# Shaping a minibinder for a diguanylate cyclase

The target is a diguanylate cyclase from a Nitrospirota bacterium, possibly just one domain of it.

Target sequence: MFDIQTKVLKRDVFEYLLDLEIKRAMRYQYFFSLLIIEPDLQVDVHNEADIIKAIAEIISDEVRATDTIGRMGKNNFYVMLPHSETSCTITVAERIRNRVESYTFSKSNGVTKKTISIGAACFPTHSNELKNLVNNATEMMNKAKETGGNRVCLPY

Starting minibinder: MSDKYLNLDIYKGKSREELIEILLKALKQNPETFLKAMEMAQKTEEFDDAYDDLKIAINKEAKQ

Structure prediction before any mutation:
């Protein structure tokens, strides 16, 4: 049910809750946002487990008790922010990004600095369908990486 | 498989706290059981008021 390394939700549980959330948002007429978060790895290192764990802890510390975090890939996190419109979403995403940028990651023989790229999309502002919402957030995360990393991108 | 979670009656008439306990027990067994229980519980009127508290409880379970 939880990812052993990061203690956030596994993919299948997170995907179920995400599908339920958009259905509830349509029914009860509220905003929600999806963040997709990836580290800006300078190299593809397999021994960066402590970095991924620290990023997960930072995300967990910056979200509310009703927010949901899932690990959707090795270096990929989704965050669901119910009752969050675009302005709130930017504030939360930038807080996460700033915390990661400021964090001093420990390694066996020293310290290192890492950054993340965040793409976000807001229901219903950017899309009223789950597939499109995920695609929009993914495109924005890729745009964040392509434009230099260490940034938050949302659709217009 | 635990067929009890497919019985709609275990969810009807429950308090918010009782529903959350049932769903957390299903989650602790395995993800498949949890998803089955969620599918049934969301058919009840009682679930709508419990959902936010369920998310809080799930997040607390992750941190223990």
């Amino acid at each position: 049910m939880f990812d052993i390394q990061t203690k956030v939700l596994k993919r299948d549980v997170f995907e179920y809750l995400l599908d339920l959330e958009i259905k509830r948002a349509m029914r009860y007429q509220y905003f929600f946002s999806l963040l997709i978060i990836e580290p800006d790895l300078q190299v593809d290192v397999h021994n960066e487990a402590d970095i991924i764990k620290a990023i997960a802890e930072i995300i967990s510390d910056e979200v509310r008790a009703t927010d949901t975090i899932g690990r959707m890939g090795k270096n990929n996190f989704y965050v669901m922010l119910p009752h969050s419109e675009t302005s709130c979403t930017i504030t939360v995403a930038e807080r996460i990004r700033n915390r990661v940028e400021s964090y001093t990651f420990s390694k066996s023989n020293g310290v290192t600095k890492k950054t993340i790229s965040i793409g976000a999309a807001c229901f219903p502002t950017h899309s009223n369908e789950l597939k499109n919402l995920v695609n929009n957030a993914t495109e924005m995360m890729n745009k964040a990486k392509e434009t230099g990393g260490n940034r938050v991108c949302l659709p217009y | 498989m635990s067929d009890k979670y497919l019985n709609l009656d275990i969810y009807k008439g429950k308090s918010r706290e009782e529903l959350i306990e049932i769903l957390l027990k299903a989650l602790k067994q395995n993800p498949e059981t949890f998803l089955k229980a969620m599918e049934m519980a969301q058919k009840t009127e009682e679930f709508d008021d419990a959902y936010d508290d369920l998310k809080i409880a799930i997040n607390k379970e992750a941190k223990q």

Nothing here was measured in a lab: both the structures and the effect of every swap are computed predictions.

## Helix 4 and the target's E21 and R24

D48S with K63L yields a binder predicted to grip the target less firmly than the starting design, our current lead. In helix 4 of the binder, serine keeps the aspartate's hydrogen bonds to target R24 and Y28 but has no charge for the salt bridge with R24. That loss is a plausible cause, though the binder also loses K63's faint contact with target S60 and Q42's hydrogen bond to target Y16.

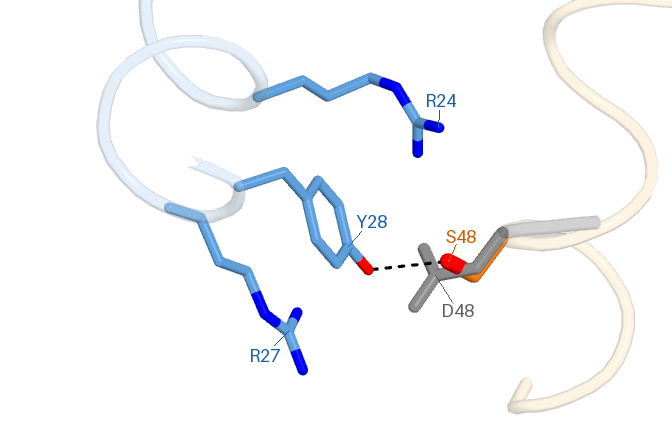
D48S beside target R24, R27 and Y28, with the old side chain gray, the new one orange and target residues blue. Dashes in these pictures mark polar contacts in a single prediction; the text follows the consensus of the predictions, so the two can differ.

Relative to the current lead, Y51N with K55V makes a far poorer predicted binder. The binder's Y51 lies against target L20 and R24 and hydrogen-bonds to E21, whereas the smaller asparagine retains only R24. Valine at 55 trades a salt bridge with target E21 for contact with T66, so neither position holds that glutamate any longer.

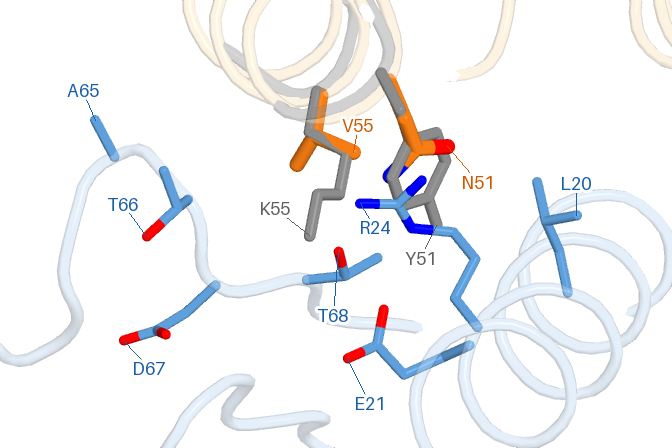
Y51N and K55V with target L20, E21, R24 and A65 through T68.

Y51R with I56V is computed to be very unfavorable. No reliable bound structure emerges, so there are no new contacts to read. Arginine replaces an aromatic ring with a positive charge near the target's own R24, while valine shortens a side chain that rested on target A65 and T66.

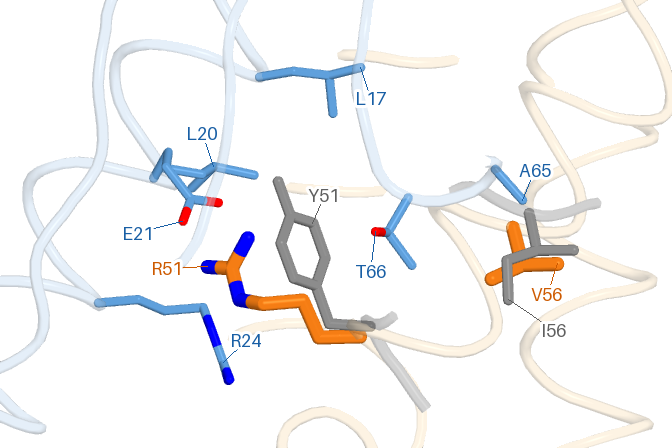
Y51R and I56V with target L17, L20, E21, R24, A65 and T66.

Y51M with A62V gives a much weaker predicted grip, again without a trustworthy placement. Methionine is hydrophobic but lacks tyrosine's flat face and hydroxyl. Valine adds bulk where the binder's A62 meets target F2, though the recurring loss of the ring makes position 51 the likelier suspect.

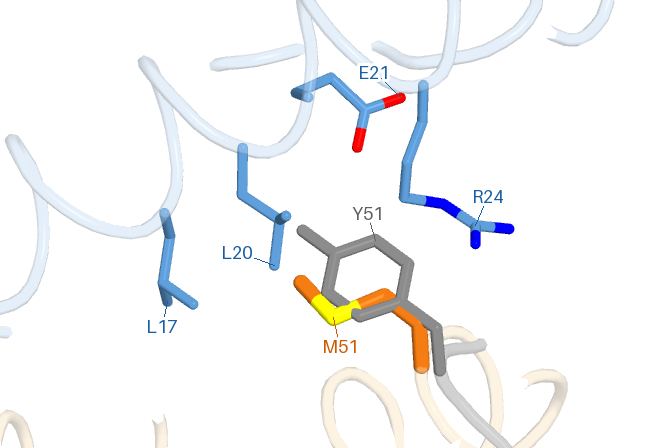
Y51M with target L17, L20, E21 and R24.

K55L with I56V makes a binder predicted to be about equivalent to the current lead. Leucine gives up the salt bridge to target E21 but reaches L17, perhaps in compensation. Valine keeps target A65 and loses T66. Its tolerance here points to Y51R as the main problem in the earlier pairing.

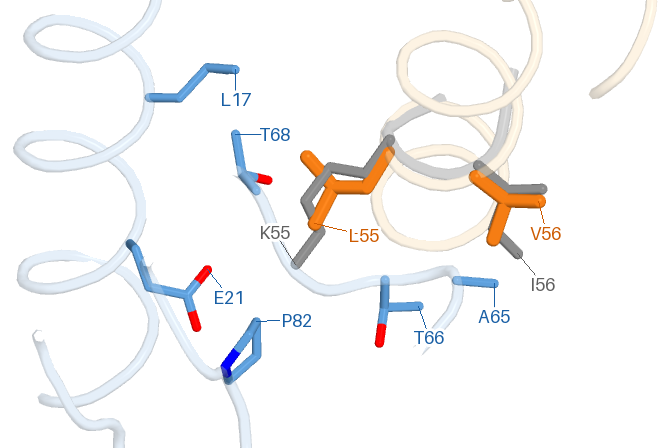
K55L and I56V with target L17, E21, A65, T66, T68 and P82.

## Around the target's N-terminus

D52E with A62S has essentially no predicted effect. The binder's D52 only grazes target T66, and the longer glutamate brings its negative charge near target E21 with no evident net cost. Serine, nearly as small as alanine, still sits against target F2. The current lead stays.

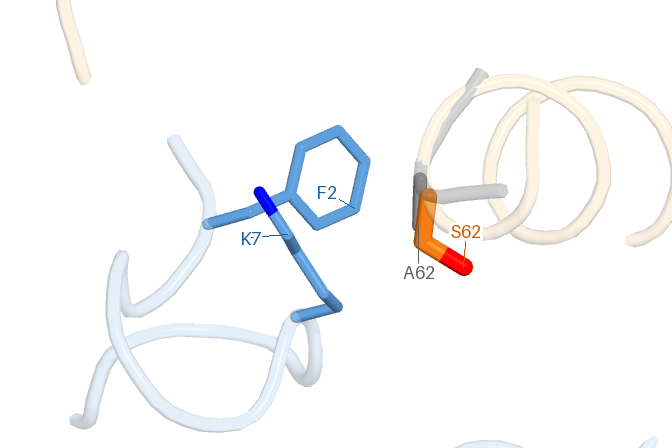
A62S with target F2 and K7.

P31A with A62I yields a binder predicted to hold the target more firmly, and it becomes the current lead. In helix 3, alanine loosens proline's contact with target V13. Isoleucine at 62 extends beyond target F2 to K7 and V8, while binder F34 and I58 gain target L17 and L9. The broader hydrophobic contact may help, but neither swap can take sole credit.

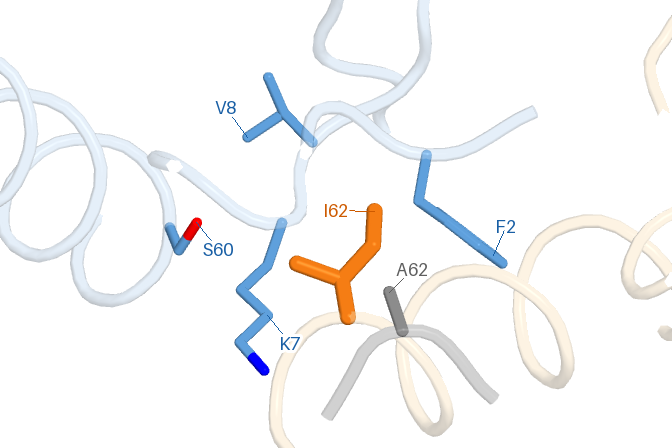
A62I with target F2, K7, V8 and S60.

## The target's helical face and 64–67 loop

Relative to the new lead, M38Y with Y51Q makes a far worse predicted binder, with no dependable bound structure. Tyrosine puts a rigid ring where the binder's flexible M38 lay against target Y16. Glutamine can hydrogen-bond but, like the earlier replacements at 51, offers no aromatic surface to target L20 and R24.

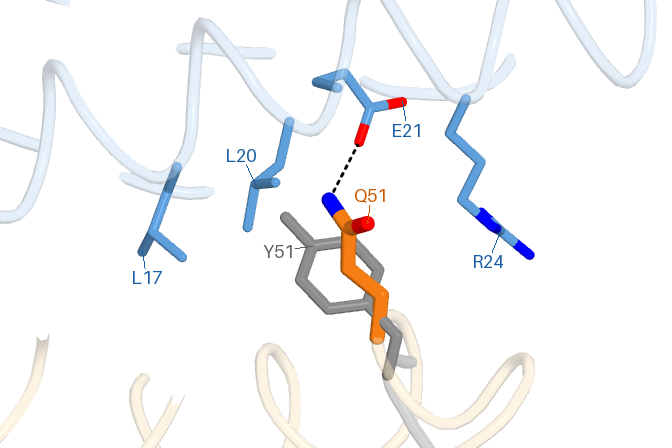
Y51Q with target L17, L20, E21 and R24.

L27R with N59K is strongly unfavorable in the prediction. The binder's L27, in helix 2, touches the hydrophobic target residues M1, F2 and V13, and arginine keeps only M1. Lysine preserves N59's hydrogen bonds to the backbone of target A65 and D67 and adds R64. Those bonds may not offset the lost packing, which extends to binder F34 leaving target L17.

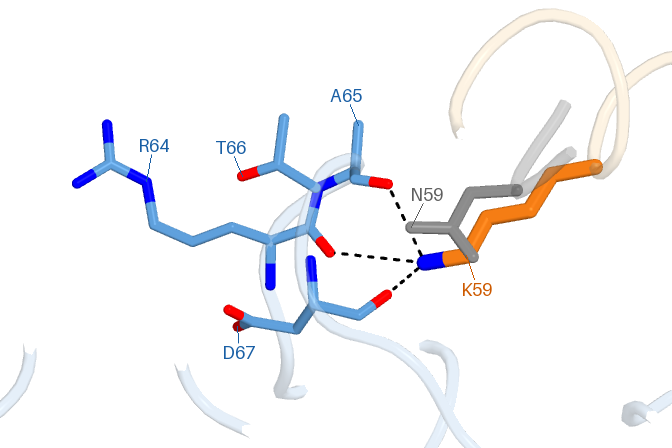
N59K with target R64, A65, T66 and D67.

L27Y with N59Q gives a weaker predicted hold. Tyrosine also keeps only target M1, suggesting that leucine's shape matters along with its hydrophobicity. Glutamine, longer than asparagine, bonds to the backbone of target D67 but misses A65, so either swap could be responsible.

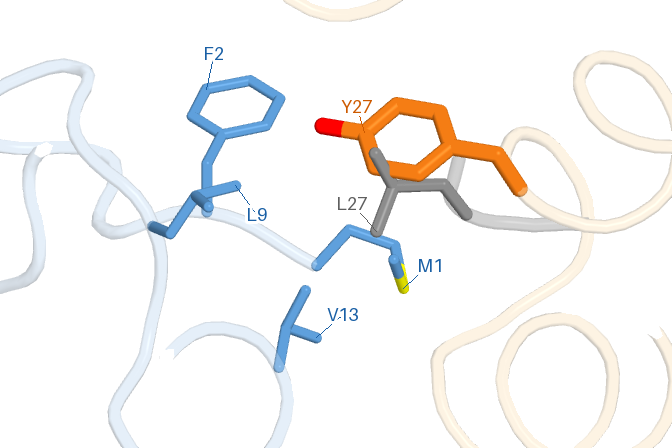
L27Y with target M1, F2, L9 and V13.

E39D with Y51W makes a better predicted binder, and both swaps join the current lead. Tryptophan keeps tyrosine's contacts, including the hydrogen bond to target E21, and its larger ring system also presses against L17 and E21. In helix 3, aspartate retains the glutamate's interactions with target Y16 and adds a backbone hydrogen bond there. Both changes could contribute.

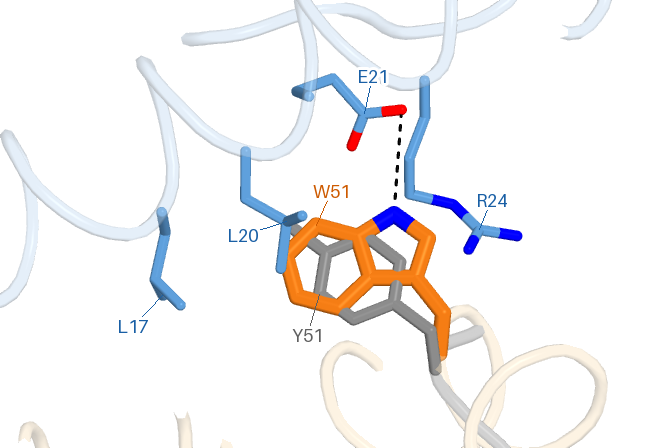
Y51W with target L17, L20, E21 and R24.

## The flanks of the interface

M40V with I62A is computed to be favorable and becomes the current lead. Neither residue at binder position 40 touches the target consistently, and the restored alanine at 62 gives up target K7 and V8, keeping F2. Binder L35 gains target D12, but other contacts disappear, leaving the improvement unexplained. Isoleucine's extra reach appears dispensable.

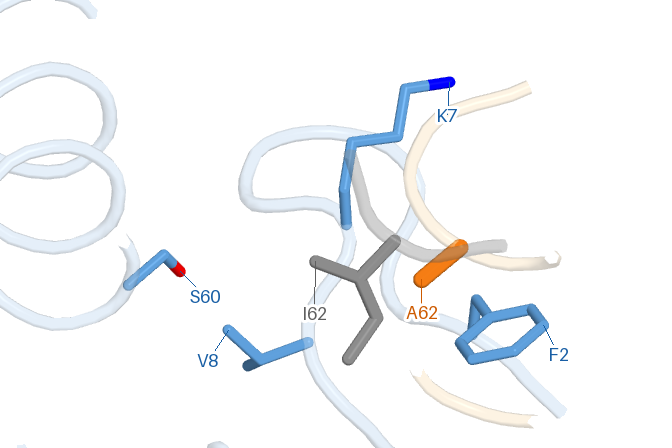
I62A with target F2, K7, V8 and S60.

N30G with K55L yields a binder expected to grip less firmly. Glycine, in a binder loop, only brushes target M1 and may add flexibility. Leucine again removes the salt bridge to target E21, but this time merely skims L17 and its surroundings. That could explain why this mutant suffers where the earlier K55L mutant did not, although the partner swap and the lead both differ.

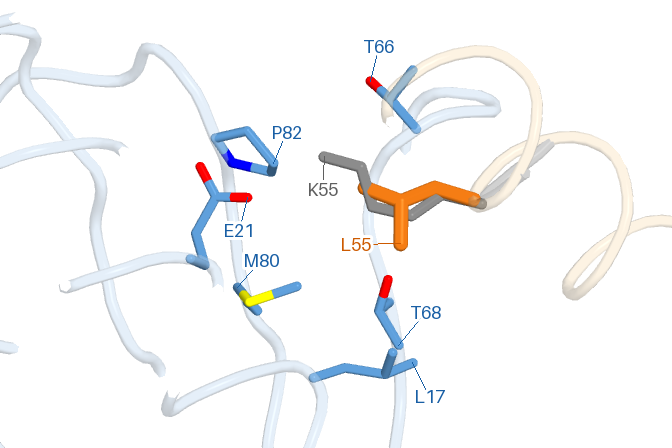
K55L with target L17, E21, T66, T68, M80 and P82.

L35F with E61A makes a stronger predicted binder, and the current lead takes on both. Phenylalanine in helix 3 keeps leucine's contacts with target D12 and Y16 and adds V13, which binder F34 releases. Alanine at 61 still meets target F2, now without a charge beside that ring. Binder Q42 also regains its hydrogen bond to target Y16, so the gain may have several sources.

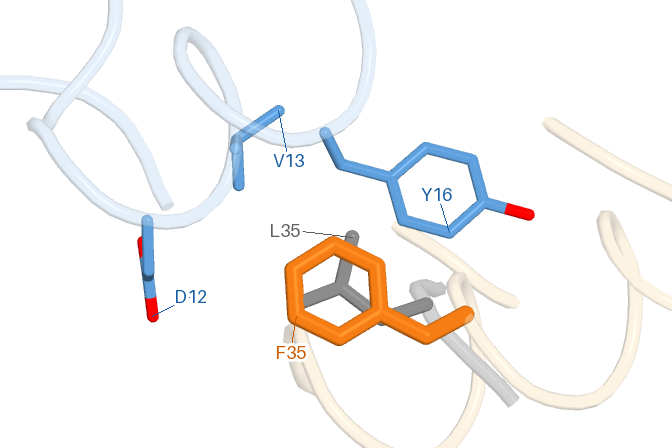
L35F with target D12, V13 and Y16.

F35W with K55I is predicted to be highly unfavorable. Tryptophan loses target V13, and isoleucine exchanges the salt bridge with target E21 for contact with L17 and T66. Binder F47 and W51 also slip off target L20 and L17, respectively, suggesting that the swaps together disturb the central packing.

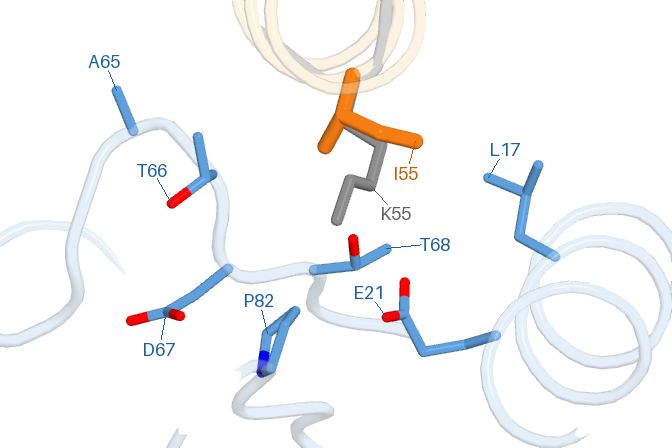
K55I with target L17, E21, A65 through T68, and P82.

L27Y with I56W gives a looser predicted grip than the current lead. Once more, tyrosine keeps target M1 but loses F2 and V13. Tryptophan at 56 touches target A65 without T66, and binder I58 leaves target L9. Since I56V lost T66 in a mutant that held steady, position 27 is a reasonable suspect, though tryptophan's bulk may also matter.

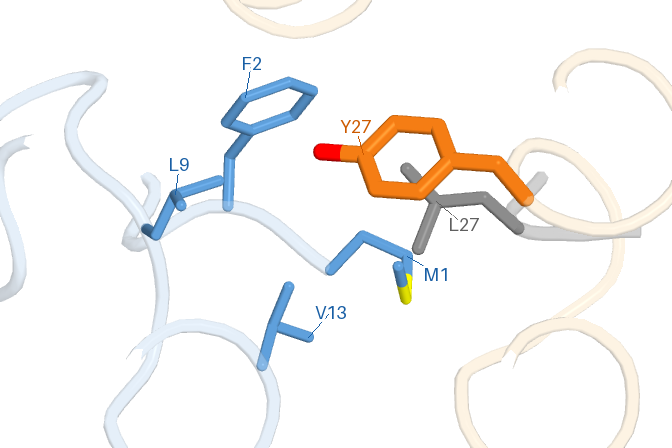
L27Y with target M1, F2, L9 and V13.

## What this target wants

The best design is the lead that emerged from L35F with E61A. It differs from the start by P31A, L35F, E39D, M40V, Y51W and E61A, and is predicted to bind far better, with a confidently modelled interface.

Final sequence: MSDKYLNLDIYKGKSREELIEILLKALKQNAETFFKAMDVAQKTEEFDDAWDDLKIAINKAAKQ

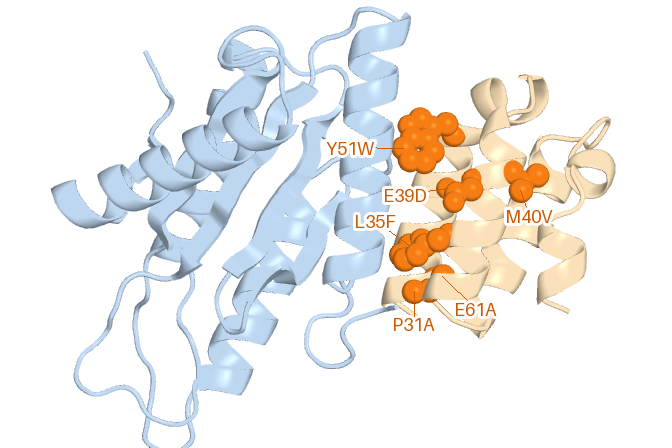
The final complex, with the target pale blue, the binder pale orange and side chains that differ from the start as orange spheres.

Above all, the predictions favor an aromatic hydrogen-bond donor at binder position 51, with tryptophan covering target L17, L20, E21 and R24. Around it they favor complementary charges: binder D48 for target R24 and binder K55 for target E21, although leucine at 55 is tolerated in one setting.

On helix 3, they favor binder F35, M38, D39 and Q42 surrounding target Y16 with packing and hydrogen bonds. Binder L27 suits the hydrophobic patch of target M1, F2 and V13, and small side chains at 61 and 62 suffice beside F2. At the target's 64–67 loop, they favor a modest branched hydrophobic residue at binder position 56 and asparagine at 59 to bond with the backbone.

The clearest thing to avoid is a nonaromatic residue at 51. Arginine or tyrosine at 27, tryptophan at 35 or 56, and valine or isoleucine at 55 also appear only in mutants with poorer predicted binding. Because every swap came paired with another, these are patterns across mutants rather than isolated effects.